User: What is the target, and where does the binder sit on it?

Model: The target is HxsD, a His-Xaa-Ser system protein from Xanthomonadales, possibly just one domain of it. The site spans one face of a helix, a neighbouring strand and the loop that follows. All structures and binding outcomes here come from computation, not measurement.

User: Here is the target sequence: MAPIRLSMDAGFFSAEVIARTAHRYTDHFFVELTSSDDVHVVTLTPKRDEVDSTSIEGRFRNDALDERLRERIRAETADLQVSLVQSALRQAMPTGPES

And here is the starting nanobody: QVQLVESGGGLVQAGGSLRLSCAASGRTNVILQVGWFRQAPGKEREIVGAIEWAIDRTYYADSVRGRVTISRDYAQNTVYLQMNSLKPEDTAVYYCAASRSIFGLGRLRESNVDYWGQGTQVTVSS

Here is the predicted structure of the unmutated complex.
Amino acid sequence: MAPIRLSMDAGFFSAEVIARTAHRYTDHFFVELTSSDDVHVVTLTPKRDEVDSTSIEGRFRNDALDERLRERIRAETADLQVSLVQSALRQAMPTGPES
Amino acid sequence: QVQLVESGGGLVQAGGSLRLSCAASGRTNVILQVGWFRQAPGKEREIVGAIEWAIDRTYYADSVRGRVTISRDYAQNTVYLQMNSLKPEDTAVYYCAASRSIFGLGRLRESNVDYWGQGTQVTVSS
């Protein structure tokens, strides 16, 4: 089986994003990932001849963008949660009607 | 450069428990797996288990399965090896190991280790 080799920019994609992306492919591919300061190298080798590997590079890159967006949302949501708690602490909890 | 510092080794009675810690420092953002190896006197170094950094997937050697647990503290960049029901044959030097690579289902092999700790002695008395 001919491997498909992808180089992903490490300045744009974290190693964790690429690792999460690569794990989506383990059902049908042998996955190898090596991380460095400049690039993450991903190698996808079809497990069987009937595995469709056409367009897999494009699909992988799109999935990596999706995982990167999810990473940013997780980080931004965590910041908002901290900010909302801090705002509530600055203002006393209202003594209001029964809930 | 990545530095790994183990702690928590020592003498323990058979049947007891011990938790080893491996603190990682330096350029840890390139690390994809962290694991534990051990080397008993007169034997080759063998894997105990490993954790894949991104998704917390763990793997354990058959010889220790059911008795050890590997976990991670994200805030402190620390990996733990909890060992329970210790036996005299668990006596060994335990090494923390880190890799910038993942192969297949996250198995860590000695040939793929990029950074080693200095090792910590665990001795299990009868």

How do they meet?

Model: Numbering is sequential along each chain, with no antibody scheme. The binder's CDR3 runs along the target strand, where its Arg100, Ile102 and Gly104 form backbone hydrogen bonds with target Ser35, Leu33 and Val31. CDR2 faces the helix, with binder Glu52 and Ile55 against target His23. In CDR1, binder Arg27 forms a salt bridge with target Asp37. This design is the initial baseline, and any mutant that improves on the baseline replaces it.

User: What does the binder edit I55F do?

Model: It is disfavored by the calculation. Binder Ile55 rests on target His23, and Phe reaches both His23 and Arg20. Binder Arg100 gains contact with target Ser35, but binder Ala54 loses target Glu16. The larger ring may shift CDR2 on the helix. Ile stays.

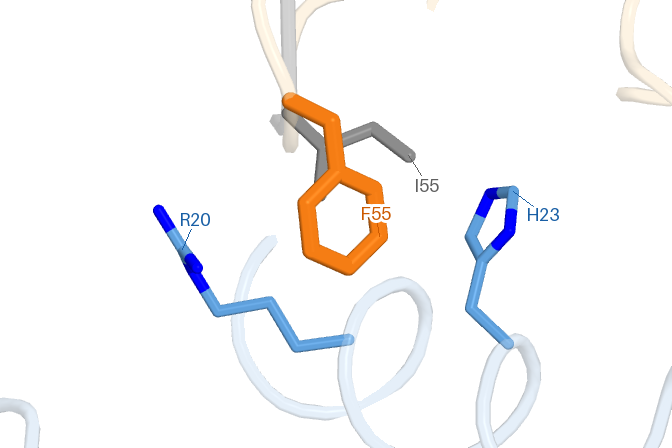
I55F near target Arg20 and His23, with the old side chain gray, the new one orange and target residues blue. The close-ups each come from a single predicted structure, whose polar contacts are dashed; the text goes by what most predictions agree on, which may be fewer bonds.

User: What about I55E?

Model: Predicted binding is sharply reduced. Where binder Ile55 lay against target His23, the mutant has no reliably placed interface to inspect. Nearby target Arg20 might seem a partner for Glu, but this spot probably suits a nonpolar side chain better. The baseline stands.

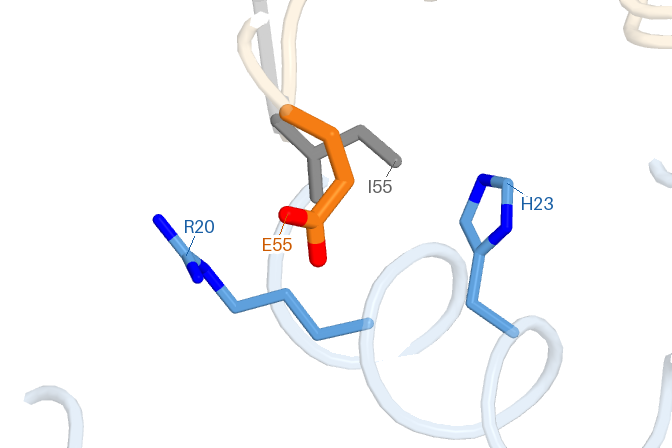
I55E with target Arg20 and His23.

User: How does F103R in CDR3 fare?

Model: Predicted binding is essentially unchanged. Binder Phe103 lies against target Glu32, whereas Arg only grazes Val31 and Glu32. The opposite charges yield no salt bridge, and the neutral result suggests the ring contributes little. The edit is not kept.

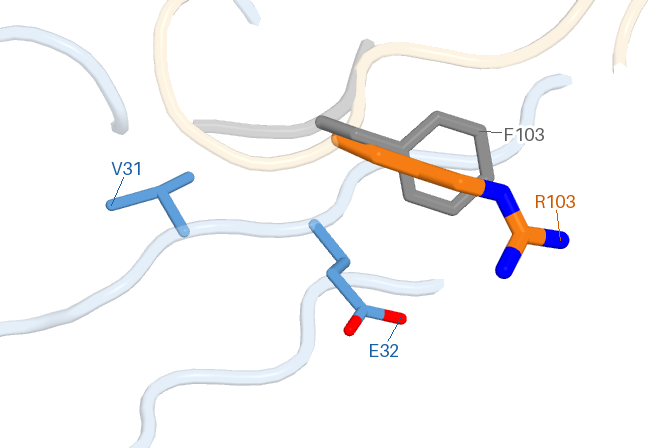
F103R with target Val31 and Glu32.

User: And R57T in CDR2?

Model: It is predicted to be tolerated, without benefit. Binder Arg57 only brushes target His23, and Thr makes no lasting contact, while binder Arg27 settles against target Asp37. Position 57 looks peripheral, and the baseline keeps Arg.

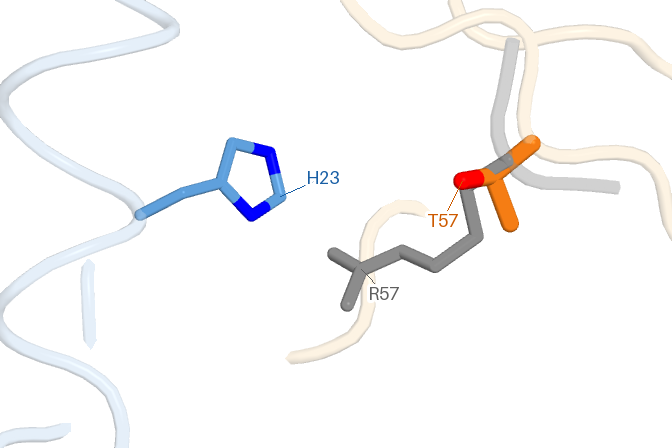
R57T with target His23.

User: What happens with E52I, S101F and I102M together?

Model: The modelled interaction gets weaker. In the baseline, binder Glu52 and Ser101 hydrogen-bond to target His23 and Thr34, and binder Ile102 sits on target Leu33. The mutant cannot be placed with confidence. Losing two polar contacts might matter, but no single edit can be blamed from this, and none is kept.

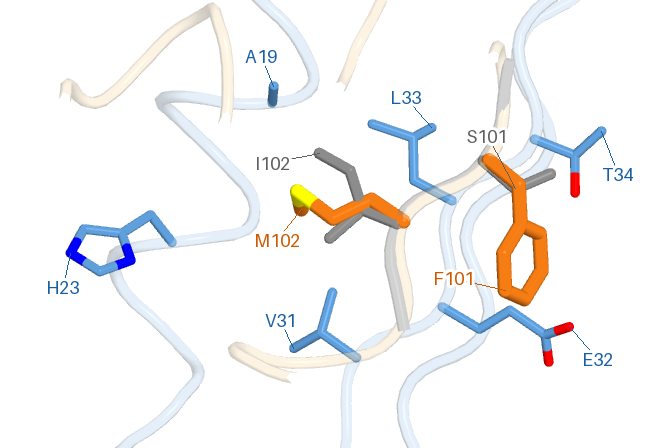
I102M and S101F with target Ala19, His23, Val31, Glu32, Leu33 and Thr34.

User: What does G104S do?

Model: It brings a predicted gain. Binder Ser104 retains glycine's backbone hydrogen bond with target Val31, adds another bond to that residue's backbone, and nestles against it. Binder Glu52 loses its packing on target His23 but keeps the hydrogen bond. A small hydroxyl group seems well suited to the exposed strand edge. This mutant becomes the baseline.

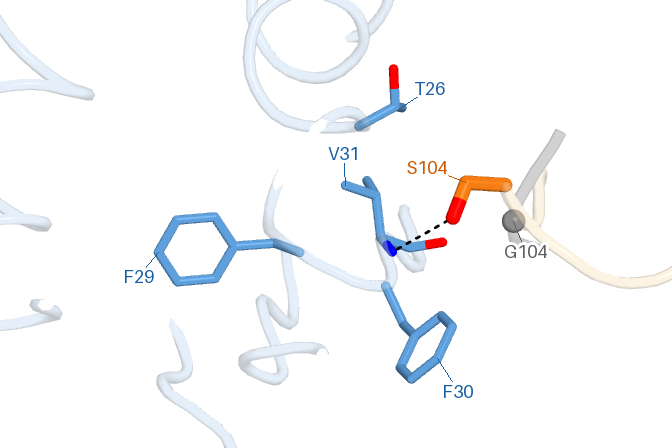
G104S with target Thr26, Phe29, Phe30 and Val31.

User: What about S101F alone?

Model: It is predicted to be severely damaging. Binder Ser101 hydrogen-bonds to target Thr34, and with Phe the binding arrangement becomes uncertain. Replacing that hydroxyl with a bulky ring may unsettle CDR3 in this baseline. The edit is dropped.

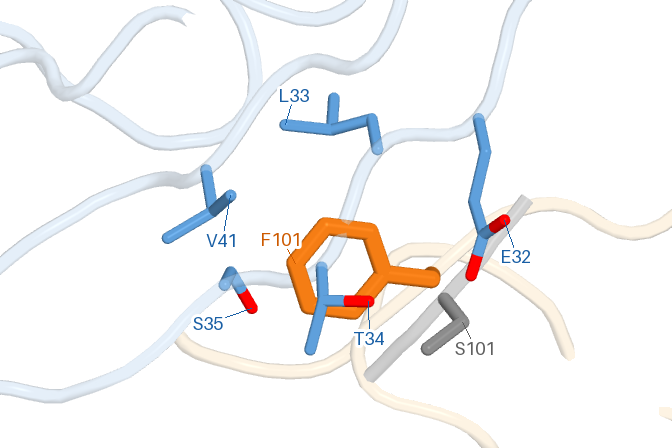
S101F laid onto the earlier design's pose, with target Glu32, Leu33, Thr34, Ser35 and Val41.

User: How does F103N compare?

Model: Predicted binding is improved. Binder Asn103 lies against target Glu32 just as Phe does, so the contacts don't explain the difference. A compact polar group may be more comfortable beside a carboxylate. F103N joins the baseline.

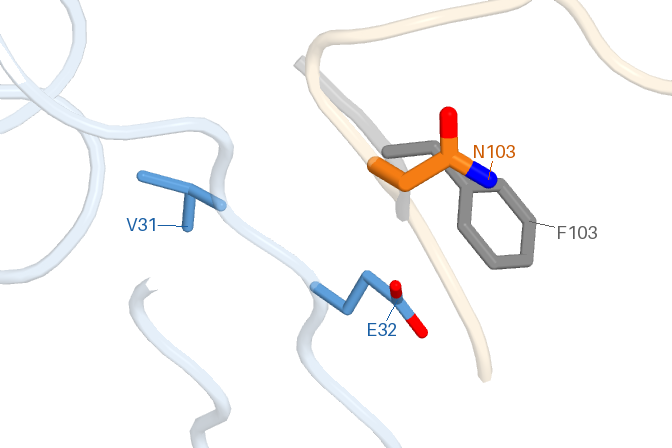
F103N with target Val31 and Glu32.

User: What about combining V30N, S101F and I102M?

Model: The calculation favors this mutant. In CDR1, binder Val30 merely rests on target Ser36, while Asn hydrogen-bonds to Ser35 and Asp37 and lies against Ser35 and Ser36. Binder Phe101 trades the bond to target Thr34 for packing on Glu32. Binder Met102 keeps both the backbone bond and the packing with target Leu33, and also reaches His23. Elsewhere, binder Ser104 gains target Thr26, and binder Arg100 loses one of its bonds to target Ser35.

An amide plausibly suits that polar loop, and flexible Met can span strand and helix, but no edit can be credited individually. Since S101F alone is a large predicted loss in an earlier baseline, its effect apparently depends on its surroundings. All three edits are carried forward.

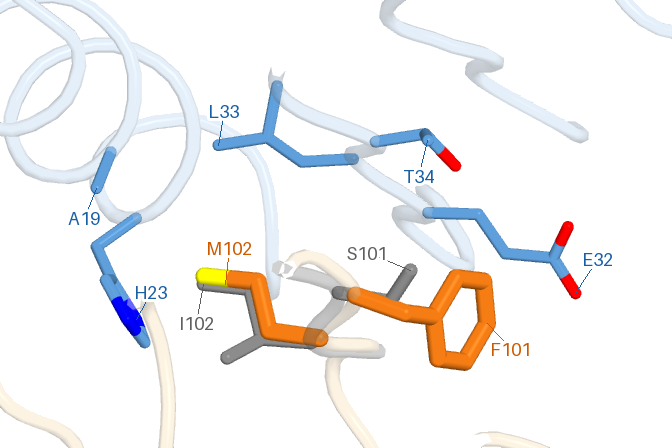
I102M and S101F with target Ala19, His23, Glu32, Leu33 and Thr34.

User: What does S104K do?

Model: The modelled interaction gets much weaker. Binder Lys104 still touches target Thr26 and keeps the backbone pairing with Val31, but it loses serine's extra hydrogen bond and packing there. A long, charged side chain probably cannot tuck against the strand as a short hydroxyl does. Ser stays.

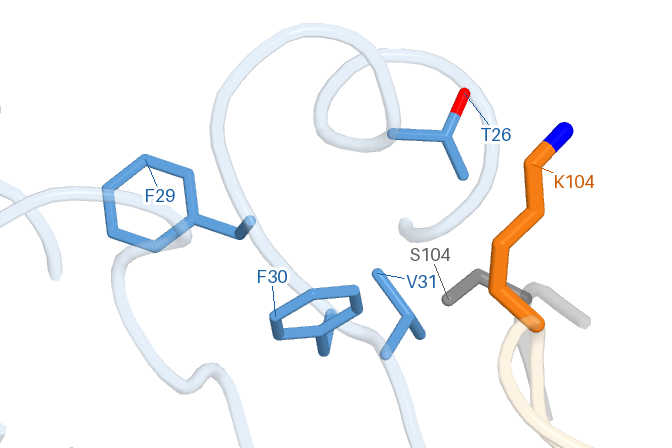
S104K with target Thr26, Phe29, Phe30 and Val31.

User: And R57N?

Model: Predicted binding holds about level. Like Arg, Asn at binder position 57 only skims target His23. Together with the Thr result, this suggests the target asks little of this position. The baseline is unchanged.

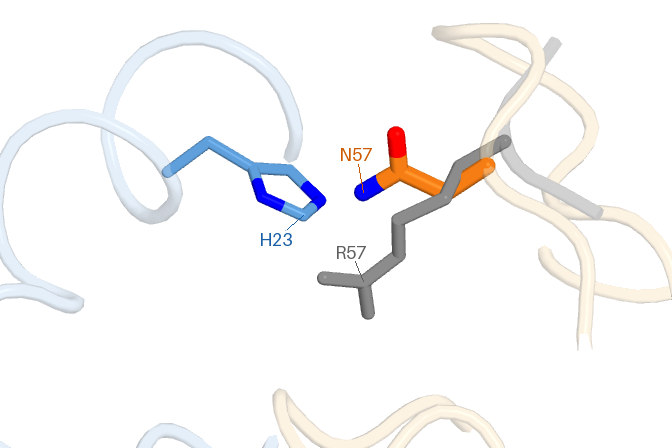
R57N with target His23.

User: How does S104T fare?

Model: It is predicted to be tolerated, with no clear gain. Binder Thr104 reproduces serine's packing on target Thr26 and Val31 and both hydrogen bonds to Val31. That supports the idea that a short side chain with a hydroxyl is what fits here. Ser remains in the baseline.

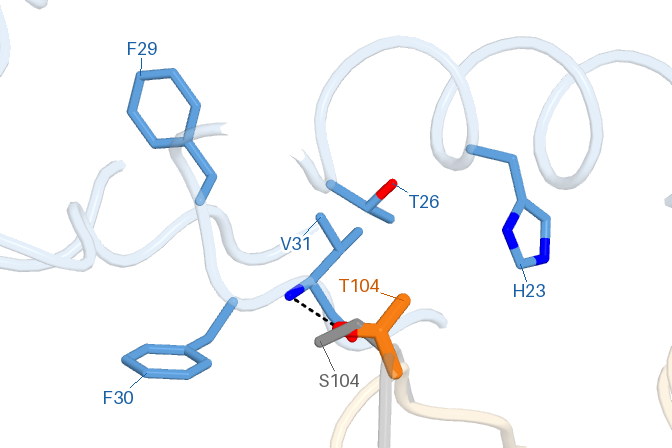
S104T with target His23, Thr26, Phe29, Phe30 and Val31.

User: What about E52I by itself?

Model: The calculation shows no real change. Binder Glu52's hydrogen bond to target His23 disappears, and Ile finds no stable contact. Binder Met102 exchanges target His23 for Ala19. The hydrogen bond therefore seems dispensable in this baseline, though the edit is not adopted.

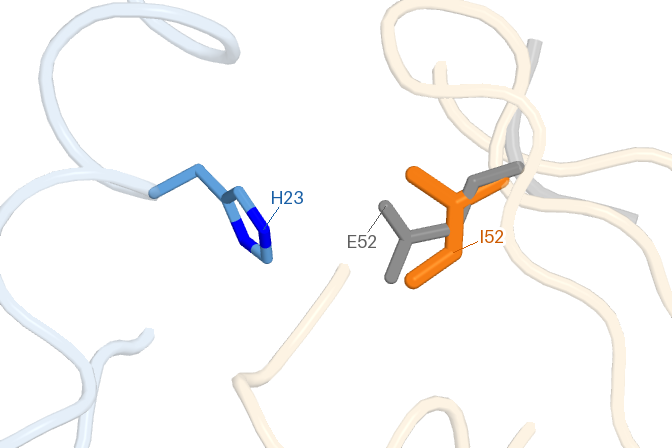
E52I with target His23.

User: What does N103I do?

Model: It gives a predicted loss. Binder Ile103 rests on target Glu32 as Asn does, so the contacts offer no explanation. Both Ile and Phe rank below Asn, which may mean that a hydrophobic group is a poorer neighbour for this acidic residue. Asn stays.

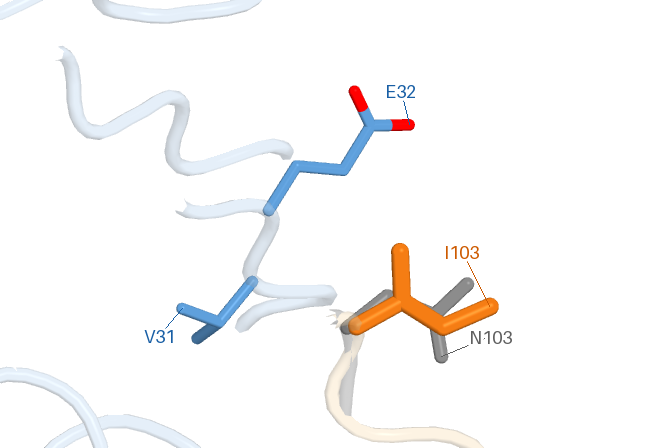
N103I with target Val31 and Glu32.

User: And R107E, further along CDR3?

Model: It is predicted to be advantageous. Neither Arg nor Glu at binder position 107 makes a persistent contact with the target, so the contacts cannot account for this. The charge reversal might influence the loop's shape, but that is conjecture. R107E enters the baseline.

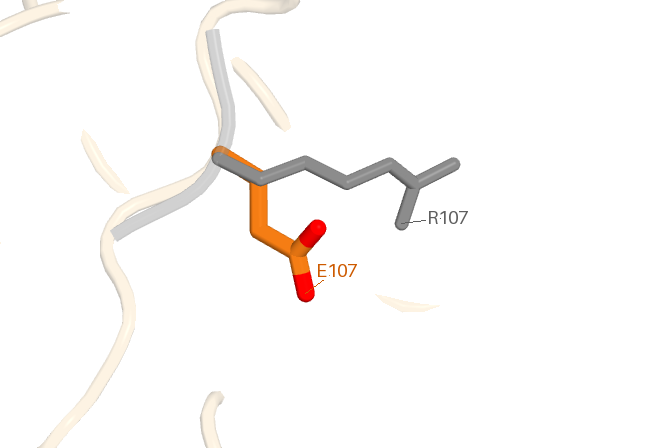
R107E, with no target residue close enough to be drawn.

User: What does E52I do with Glu107 in place?

Model: Predicted binding is again about the same. The hydrogen bond from binder position 52 to target His23 goes, with nothing replacing it. Binder Met102 also loses target His23, and binder Asn103 loses target Glu32, evidently at little cost. The baseline keeps Glu52.

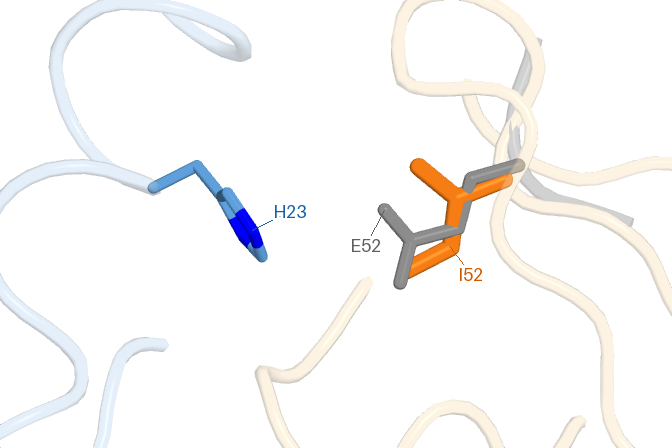
E52I with target His23.

User: What about I31T, I55L and N103R together?

Model: This mutant is strongly disfavored by the calculation. Binder position 31 has no regular target contact as either Ile or Thr. Binder Leu55 touches target Arg20 as well as His23, as Phe does, and binder Arg103 gives up asparagine's packing on target Glu32 for glancing contact with Val31 and Glu32. Changed fit at either spot, or an effect within CDR1, could contribute. None of the edits is kept.

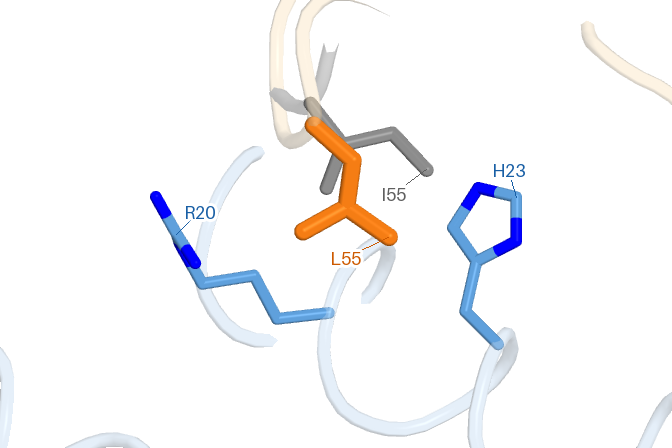
I55L with target Arg20 and His23.

User: And N103R alone?

Model: Predicted binding is reduced, though less than in the triple mutant. Binder Arg103 again only grazes target Val31 and Glu32, probably because it is too long to sit where Asn does. This fits Arg matching Phe earlier, since Asn outranks both. The triple's larger loss suggests that I31T, I55L or both add a cost. Asn stays.

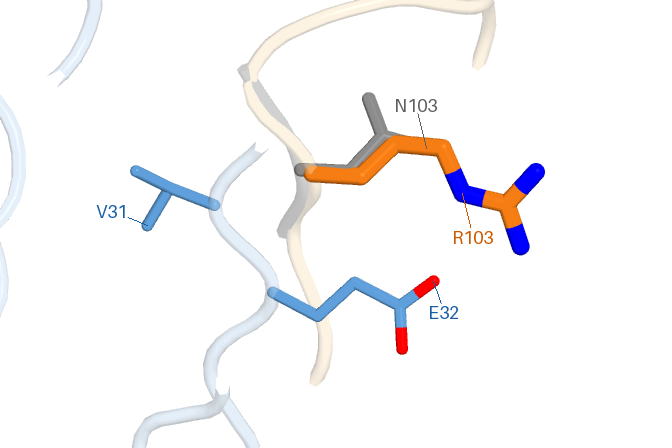
N103R with target Val31 and Glu32.

User: Which design comes out best overall?

Model: The one carrying V30N, S101F, I102M, F103N, G104S and R107E. Its predicted binding is far better than the starting design's, and its interface is modelled with confidence.

Its sequence is: QVQLVESGGGLVQAGGSLRLSCAASGRTNNILQVGWFRQAPGKEREIVGAIEWAIDRTYYADSVRGRVTISRDYAQNTVYLQMNSLKPEDTAVYYCAASRFMNSLGELRESNVDYWGQGTQVTVSS

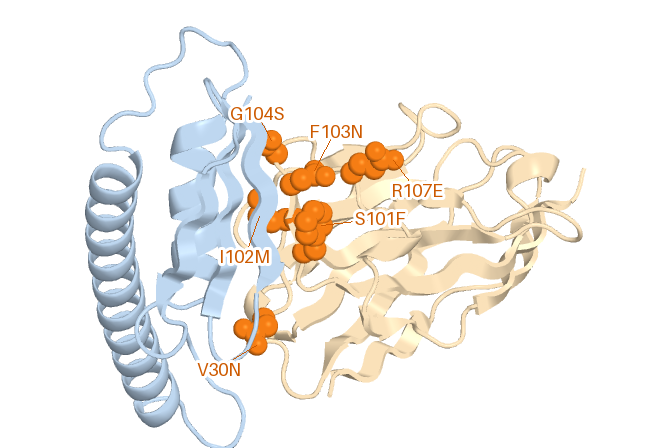
The whole final complex, with the target pale blue, the binder pale orange and side chains that differ from the start as orange spheres.

User: So what does this target want from a binder?

Model: The predictions favor a CDR3 paired along the target strand, with binder positions 100, 102 and 104 making backbone bonds to target Ser35, Leu33 and Val31. They favor Ser or Thr at binder 104, where a hydroxyl can bond to the strand edge, and compact, polar Asn at 103, beside target Glu32.

On the helix, they favor binder Ile55 against target His23. Binder Asn30 at the polar loop, Phe101 on target Glu32 and Met102 between target Leu33 and His23 are supported only as a set. Binder Arg27, Leu32 and Ala54 also contact the target throughout the comparison of start and finish, but are untested. Binder Glu107 is favored without a direct contact, while positions 52 and 57 accept the single edits tried.

The predictions argue against Phe or Glu at binder 55, Lys at 104, Ile, Phe or Arg in place of Asn103, and Phe101 introduced alone. Placing an opposite charge near target Arg20 or Glu32 brings no predicted benefit here, so side-chain size and fit appear to be the better guide.